The starting design was a 92-residue minibinder that lay with its second and third helices against the target, a contact-dependent growth inhibition system immunity protein from Streptomycetaceae (possibly a single domain of it).

Target sequence: MTPVPPVNRGRSPEELERDAWPDPPADATRLVTTVHALRRRPIGTLTVEDLRRLLGQQVGVPFVLPLALEILRRNPMAEGDLYEGDLLAAVLALPPEVWHASPHLAREARAVLAALPAPPPGRPPAVGAVGQRGLSSSRGPR

Starting binder sequence: MSKVEQVKEAVAAAFEKLEEKAEEEVNNDDDDDTILLYRIMARAKDAINEYFYELVARVGLDDEEEEEVKKFIKSQFLEFRERVEQLLEARR

This is the structural model for those sequences.
């Protein structure tokens, strides 16, 4: 098996996806214009909040998710703009097909969950919450 | 009432609505507590950010006022997370 090469951090998500989006409409929301702009910046310059935004909109996921997991491995509670763990929240909210397509990333996400300082209260955590059937394979369309 | 206080009050009301939605989701979704917590938090952040920046533009907050409201929003997220955790605990 050939090792996966590291993502070229000098490239933008647009370049890595090889998919040039048209410019956003003049009346696009701030969210839309921000996502378009982030797709054109070198992926290595993106902040935690930038990565969170791209993941929340499911943009550039094959290239953004590995970087997010790299950050989360070092600091699972990495904070974007508003609260500790908001990058992790965006990762865990990704739809099951993302995890089914990338079992090795699912394993990395499970490792991040296992390293959390304490389990949240409530129900016992499921083993490998991003696990063998995605985060929840029952019913959730994207 | 100051611009900052108006925006804080509107944001607080939005968090009340988000708590109601979170309660409904917790009661109707039996997914893992950790996954559900972070999913609720992610949706809440997206909703609050969009609403906050709409208010910033409409009310006309300057940079200092915007930062003051952001500090309030951060405190509200701490309380919101705690409430969601309580809801998850209560359904056990």
């Amino acid at each position: 098996m050939t090792p996966v090469p590291p993502v070229n951090r000098g490239r933008s998500p647009e370049e890595l996806e090889r998919d040039a989006w048209p410019d956003p409409p003049a009346d696009a929301t701030r969210l839309v214009t921000t996502v378009h702009a982030l797709r054109r910046r070198p992926i290595g310059t993106l902040t935690v909040e930038d990565l969170r935004r791209l993941l929340g909109q499911q943009v550039g996921v094959p290239f953004v998710l590995p970087l997010a997991l790299e950050i989360l491995r070092r600091n699972p509670m990495a904070e974007g703009d508003l609260y500790e763990g908001d990058l992790l929240a965006a990762v865990l909210a990704l739809p099951p097909e993302v995890w089914h397509a990338s079992p090795h990333l699912a394993r990395e996400a499970r490792a991040v969950l296992a390293a959390l300082p304490a389990p949240p209260p409530g129900r016992p955590p499921a083993v490998g919450a991003v696990g063998q059937r995605g985060l929840s394979s029952s019913r959730g369309p994207r | 009432m100051s611009k900052v206080e108006q925006v804080k009050e509107a944001v607080a009301a939005a968090f009340e609505k988000l708590e109601e939605k979170a309660e409904e989701e917790v009661n109707n979704d039996d997914d893992d507590d950790t996954i559900l917590l972070y999913r609720i938090m992610a949706r809440a952040k997206d909703a609050i950010n969009e609403y906050f920046y709409e208010l910033v533009a409409r009310v006309g907050l300057d940079d200092e006022e915007e930062e003051e409201v952001k500090k309030f929003i951060k405190s509200q997220f701490l309380e919101f997370r705690e409430r969601v955790e309580q809801l998850l605990e209560a359904r056990r």

All structures and binding effects described here were computed, not measured.

On the binder's second helix, Ile35, Tyr38 and Ala42 covered a hydrophobic patch formed by target Leu88, Ala89 and Leu92. Binder Met41, Lys45, Ile73 and Phe77 gathered around a target loop bearing Leu82 and Tyr83. Salt bridges joined binder Lys45 to target Glu49 and Asp86, binder Asp46 to target Arg52, and binder Lys74 to target Glu79. Each round was compared with the parent sequence, meaning the best design up to that point.

Round 1 combined Asp31Glu with Tyr38Phe and came out behind in the prediction. Binder Asp31 had only grazed target Arg123, whereas Tyr38 had rested on the hydrophobic patch. Both swaps were conservative, adding a methylene and removing a hydroxyl, yet the variant could not be placed reliably, so the contacts offered no explanation.

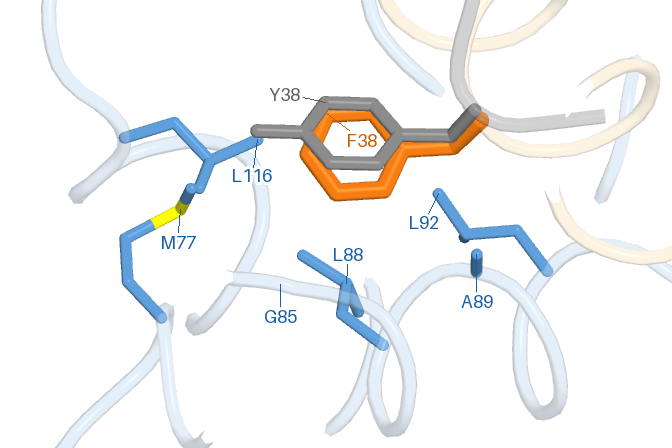
Tyr38Phe near target Leu88, Ala89 and Leu92, with the old side chain in gray, the new one in orange and target residues in blue. Here and below, any dashes link polar atoms that lie close in one sampled model; the text follows the consensus of the predictions, so the two can differ.

In round 2, the predicted effect of Met41Ile with Glu85Arg was negative. Binder Met41 had leaned on target Tyr83 and hydrogen-bonded to it through the backbone, while Glu85 had no lasting partner. No dependable pose emerged. Isoleucine, branched close to the backbone, may have fitted poorly beside the ring, although the charge reversal could also have been responsible.

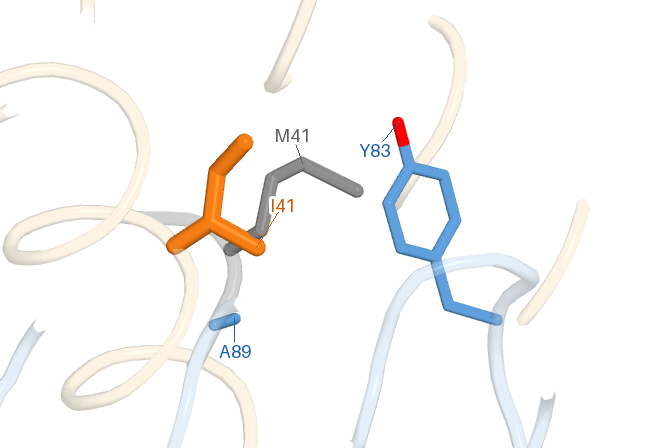
Met41Ile beside target Tyr83 and Ala89.

Ala42Asn and Ile73Tyr, in round 3, were expected to make a weaker binder. In the parent sequence, Ala42 met target Ala89 and Ile73 met target Leu82. Both replacements brought bulk and polarity into nonpolar contacts, a plausible reason why the variant's position was left uncertain.

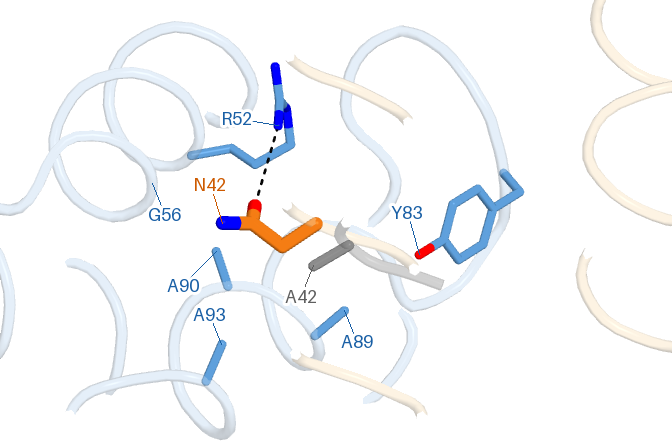
Ala42Asn among target Tyr83, Ala89, Ala90 and Ala93.

Round 4 brought together Asp32Glu, Tyr38Phe and Arg39Lys, and the variant came out behind in the prediction. Binder Asp32 had lain against target Pro125 and Tyr38 on the hydrophobic patch, while Arg39 had just reached target Ala93. All charges were preserved, and without a trustworthy pose the cause remained unclear.

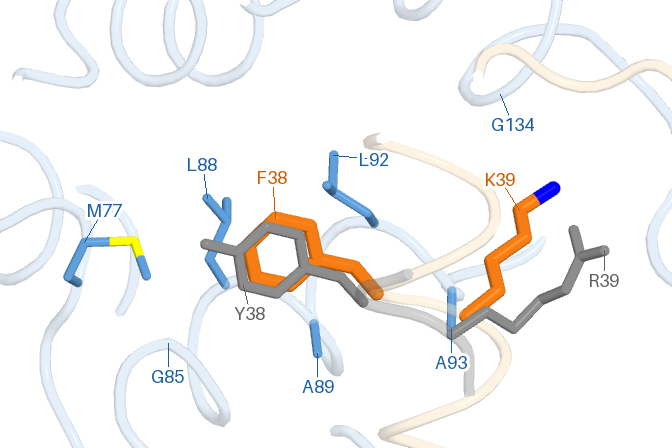
Tyr38Phe and Arg39Lys near target Leu88, Ala89, Leu92 and Ala93.

For round 5, with Asp32Glu, Lys45His and Ala57Asp, the predicted effect was positive. The binder shifted, and its Glu32 lost the contact with target Pro125. Binder His45 still packed against target Arg52, Leu82, Tyr83 and Asp86, but shed both the lysine's salt bridges and its like-charge approach to Arg52. Binder Asp57, at a previously unengaged position, formed a salt bridge with target Arg30. Relief of repulsion and the new ion pair may each have helped, but could not be separated. All three swaps entered the parent sequence.

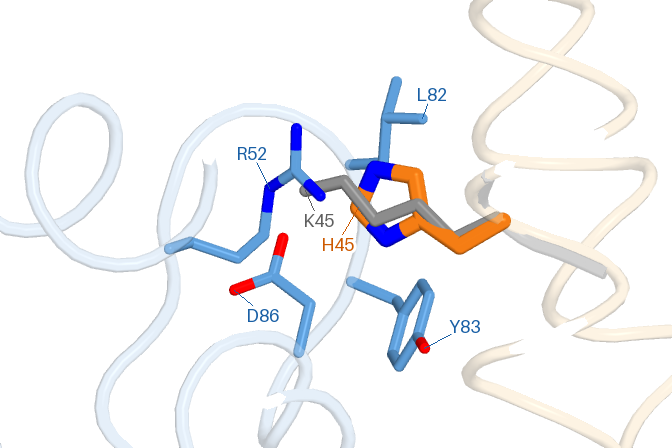
Lys45His with target Arg52, Leu82, Tyr83 and Asp86, the earlier binder superposed on the new pose.

Round 6 paired Phe77Gln with Arg81Lys and came out far behind in the prediction. Binder Phe77 had covered both Leu82 and Tyr83 of the target, but glutamine reached only Tyr83. Binder Lys81 gave up the arginine's faint contacts with target Met77 and Glu84. As the binder moved, its His45 left target Asp86 and its Asp46 lost the bridge to target Arg52. A polar amide was probably a poor substitute for a ring on this hydrophobic surface.

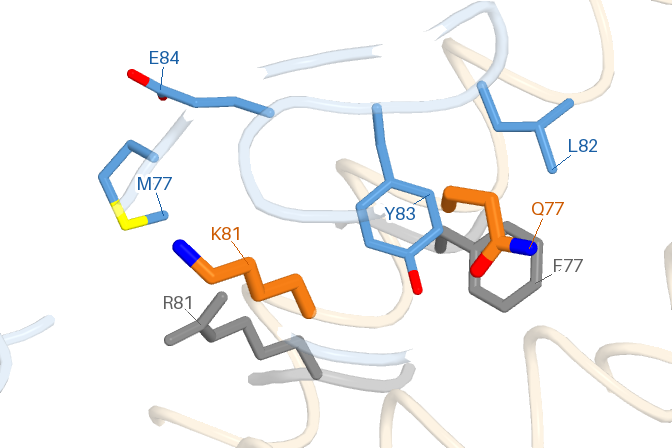
Phe77Gln and Arg81Lys with target Met77, Leu82, Tyr83 and Glu84.

Phe77Gln returned in round 7 alongside Arg91Tyr, giving what was expected to be a much weaker binder. No convincing pose was found. Binder Arg91 had held no regular contact in the parent sequence, so suspicion again fell on the loss of the ring over target Leu82 and Tyr83, although that swap was never tested alone.

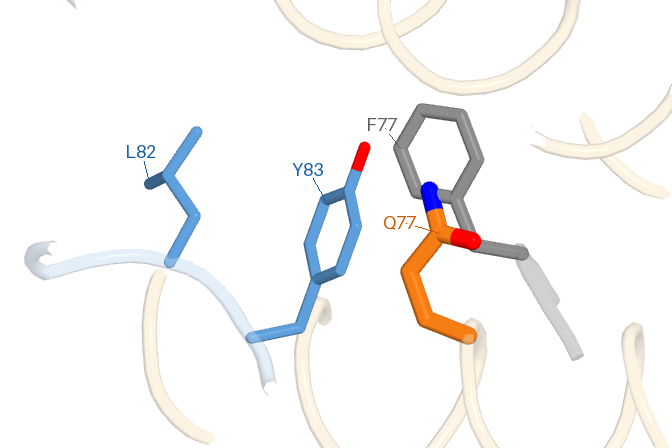
Phe77Gln facing target Leu82 and Tyr83.

In round 8, Ala42Ile, Arg91Ser and Arg92Lys had a strongly negative predicted effect. Binder Arg91 had been free of the target and Arg92 had only brushed target Gln132, whereas Ala42 sat directly on target Ala89. The variant could not be positioned with confidence. Since both polar and hydrophobic enlargements at position 42 had now accompanied a setback, lack of room was a reasonable inference.

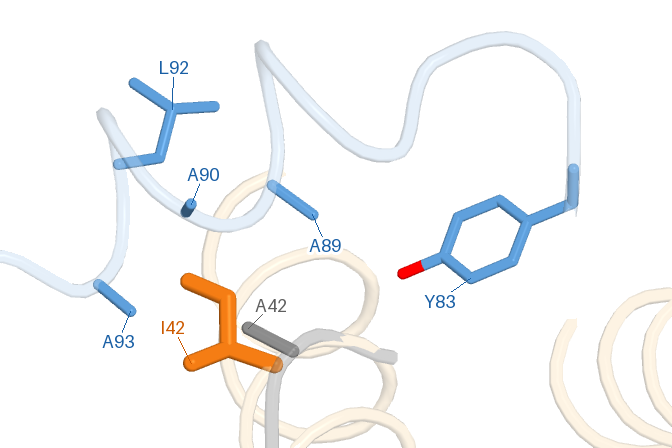
Ala42Ile near target Tyr83, Ala89 and Ala93, the variant superposed on the parent's pose.

The round 9 variant carried Asp30Glu, Phe77Tyr and Glu89Arg, and came out behind in the prediction. In a shifted pose, binder Tyr77 kept target Leu82 but lost Tyr83. Binder Glu30 dropped a marginal contact with target Arg142, and the previously unengaged position 89 now laid an arginine against target Arg123. Either the added hydroxyl or the meeting of positive side chains may have been costly.

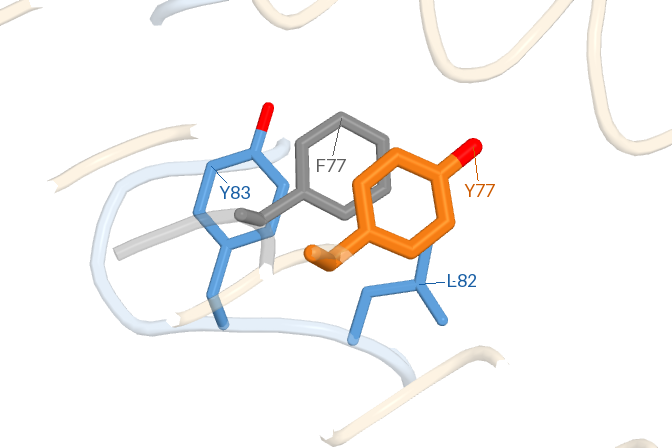
Phe77Tyr with target Leu82 and Tyr83.

Round 10 introduced Lys74Glu and Arg91Lys, and the result was expected to be a far weaker binder. Binder Lys74 had bridged to target Glu79 and packed on target Leu82, while Arg91 had no partner. The variant's placement was unreliable, but an acid facing a loop containing Glu79 and Asp81 would probably have turned attraction into repulsion.

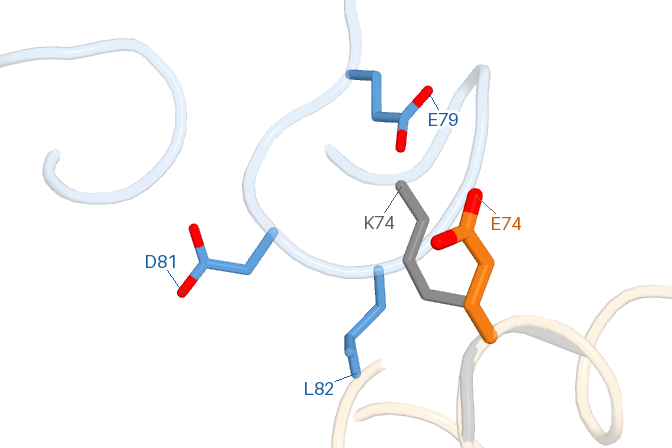
Lys74Glu near target Glu79, Asp81 and Leu82, the variant superposed on the parent's pose.

His45Ser, the only swap in round 11, came out ahead in the prediction. The histidine had pressed against target Arg52, Leu82, Tyr83 and Asp86, and serine exchanged that packing for a hydrogen bond to Tyr83. The binder resettled, and its Lys74 came away from target Leu82. A small, neutral hydrogen-bonding group evidently suited this site better than a ring, perhaps because it eased crowding. Ser45 was carried forward.

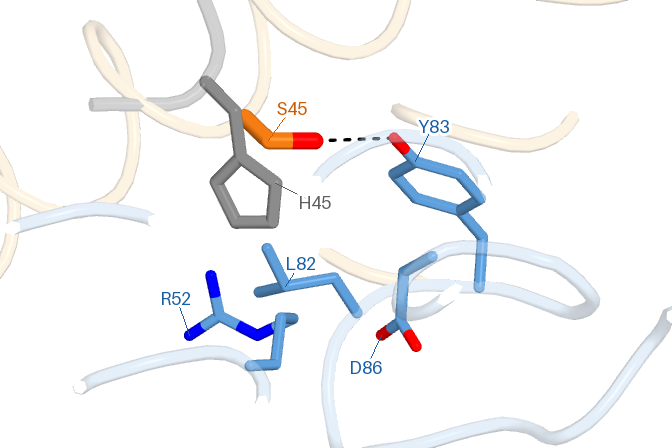
His45Ser among target Arg52, Leu82, Tyr83 and Asp86.

Round 12 tested Tyr38Phe alone, and the predicted effect was neutral. The pose moved, but the binder's ring stayed on target Leu88, Ala89 and Leu92 and also reached Leu116. The hydroxyl therefore seemed dispensable here, and the setbacks of rounds 1 and 4 may have reflected the accompanying swaps or the earlier background. The parent sequence kept Tyr38.

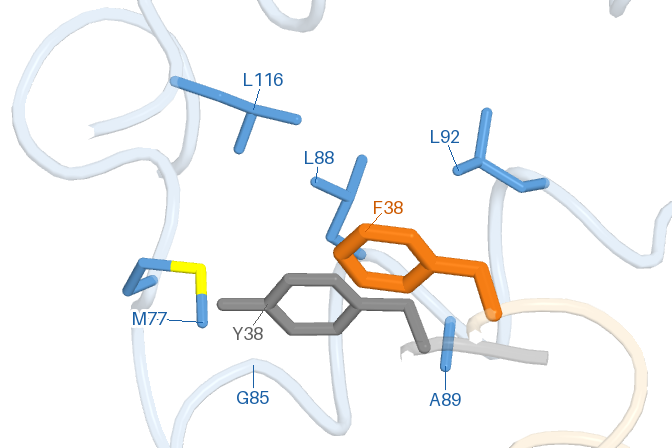
Tyr38Phe with target Leu88, Ala89, Leu92 and Leu116.

With Tyr38Asp, Asp57Glu and Arg92Glu, round 13 came out far behind in the prediction. Binder Asp38 no longer covered the hydrophobic patch and merely skimmed target Leu92, Ala126 and Val127. Binder Glu57 touched target Arg30 without forming the salt bridge, and position 92 remained unengaged. The pose changed, and binder Met41 lost its backbone hydrogen bond to target Tyr83. Replacing a ring with a short acid on a nonpolar surface was the likeliest cause, though not an isolated one.

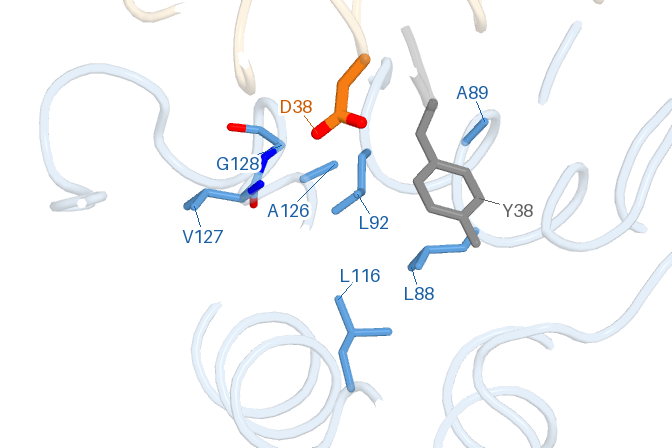
Tyr38Asp near target Leu88, Ala89, Leu92, Ala126 and Val127.

In round 14, Thr34Tyr, Glu66Trp and Lys74Ile together had a large negative predicted effect. Binder Tyr34 packed on target Leu116, Pro119 and Pro125, where threonine had only grazed Val127, and binder Trp66 newly reached target Arg30. Binder Ile74 lay against target Asp81 and Leu82 but could not keep the bridge to Glu79. In the altered pose, binder Lys70 met target Asp81, while binder Asp57 lost its bridge to target Arg30. The added packing apparently did not compensate for the lost charge pairing and the displacement.

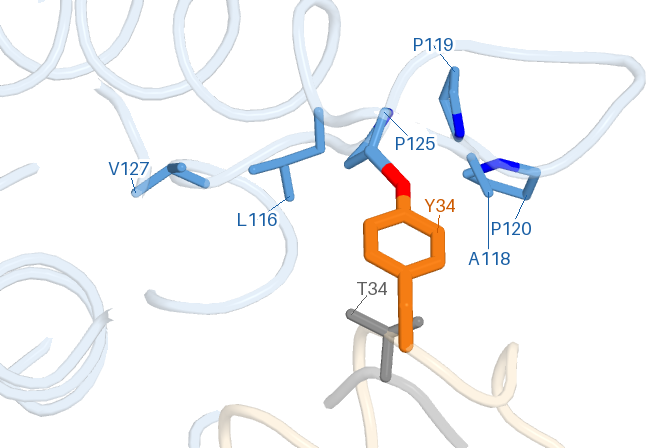
Thr34Tyr with target Leu116, Pro119, Pro125 and Val127.

Ile35Tyr and Asp57Trp, in round 15, came out about level in the prediction. Binder Ile35 had by then lost steady contact, and tyrosine restored a contact with target Leu92. Binder Trp57 packed on target Arg30 in place of the salt bridge, and binder Tyr53 gained target Arg53. The aromatic contacts may have offset the missing ion pair, or that pair may have contributed little. Neither swap was retained.

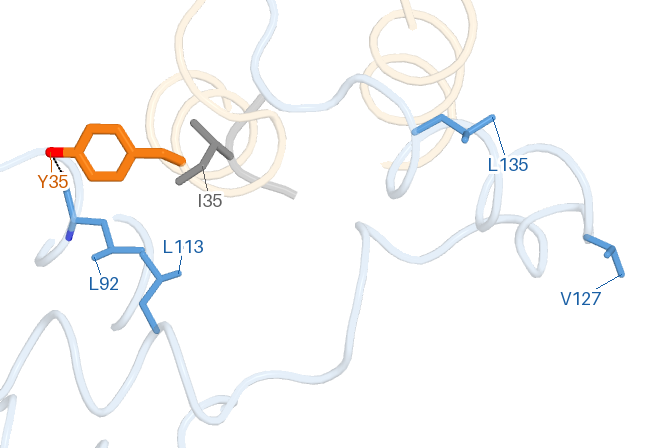
Ile35Tyr near target Leu92, Leu113, Val127 and Leu135.

Round 16 combined Met41Gln with Arg92His and was expected to give a stronger binder. Binder Gln41, unbranched near the backbone like methionine, preserved both the packing and the backbone hydrogen bond with target Tyr83. Position 92 had no steady contact before or after. Elsewhere, binder Asp33 gained a salt bridge to target Arg123. Removing a positive charge might have favored that pairing, but the local contacts did not explain the gain. Both swaps were kept.

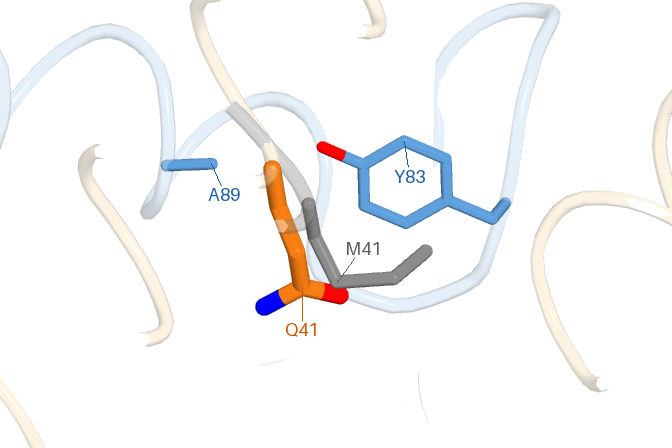
Met41Gln beside target Tyr83 and Ala89.

The round 16 design was the best overall. It differed from the start by Asp32Glu, Met41Gln, Lys45Ser, Ala57Asp and Arg92His, came out far ahead of it in the prediction, and had a confidently modelled interface.

Final binder sequence: MSKVEQVKEAVAAAFEKLEEKAEEEVNNDDDEDTILLYRIQARASDAINEYFYELVDRVGLDDEEEEEVKKFIKSQFLEFRERVEQLLEARH

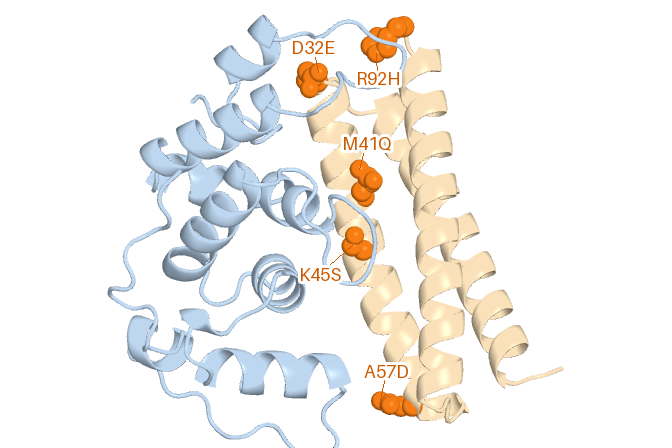
The final complex, with the target in pale blue, the binder in pale orange and side chains that differ from the start as orange spheres.

Taken together, the predictions favored an aromatic ring, tyrosine or phenylalanine, at binder position 38 over target Leu88, Ala89 and Leu92, with a small alanine at 42 against Ala89. Around target Leu82 and Tyr83, they favored phenylalanine at binder position 77, glutamine or methionine at 41, and a small hydrogen-bonding serine at 45, the only gain traced to a single swap.

Complementary charges surrounded this core in the best design. Binder Asp33 paired with target Arg123, binder Asp46 with target Arg52, and binder Asp57 and Glu66 with target Arg30, although tryptophan at 57 was tolerated alongside Tyr35. Binder Lys70 and Lys74 met target Asp81 and Glu79, respectively. The predictions disfavored variants with an acid at binder position 38, a more polar residue at 77, extra bulk at 42, isoleucine at 41 or no positive charge at 74, though each of these was seen only in combination with other swaps.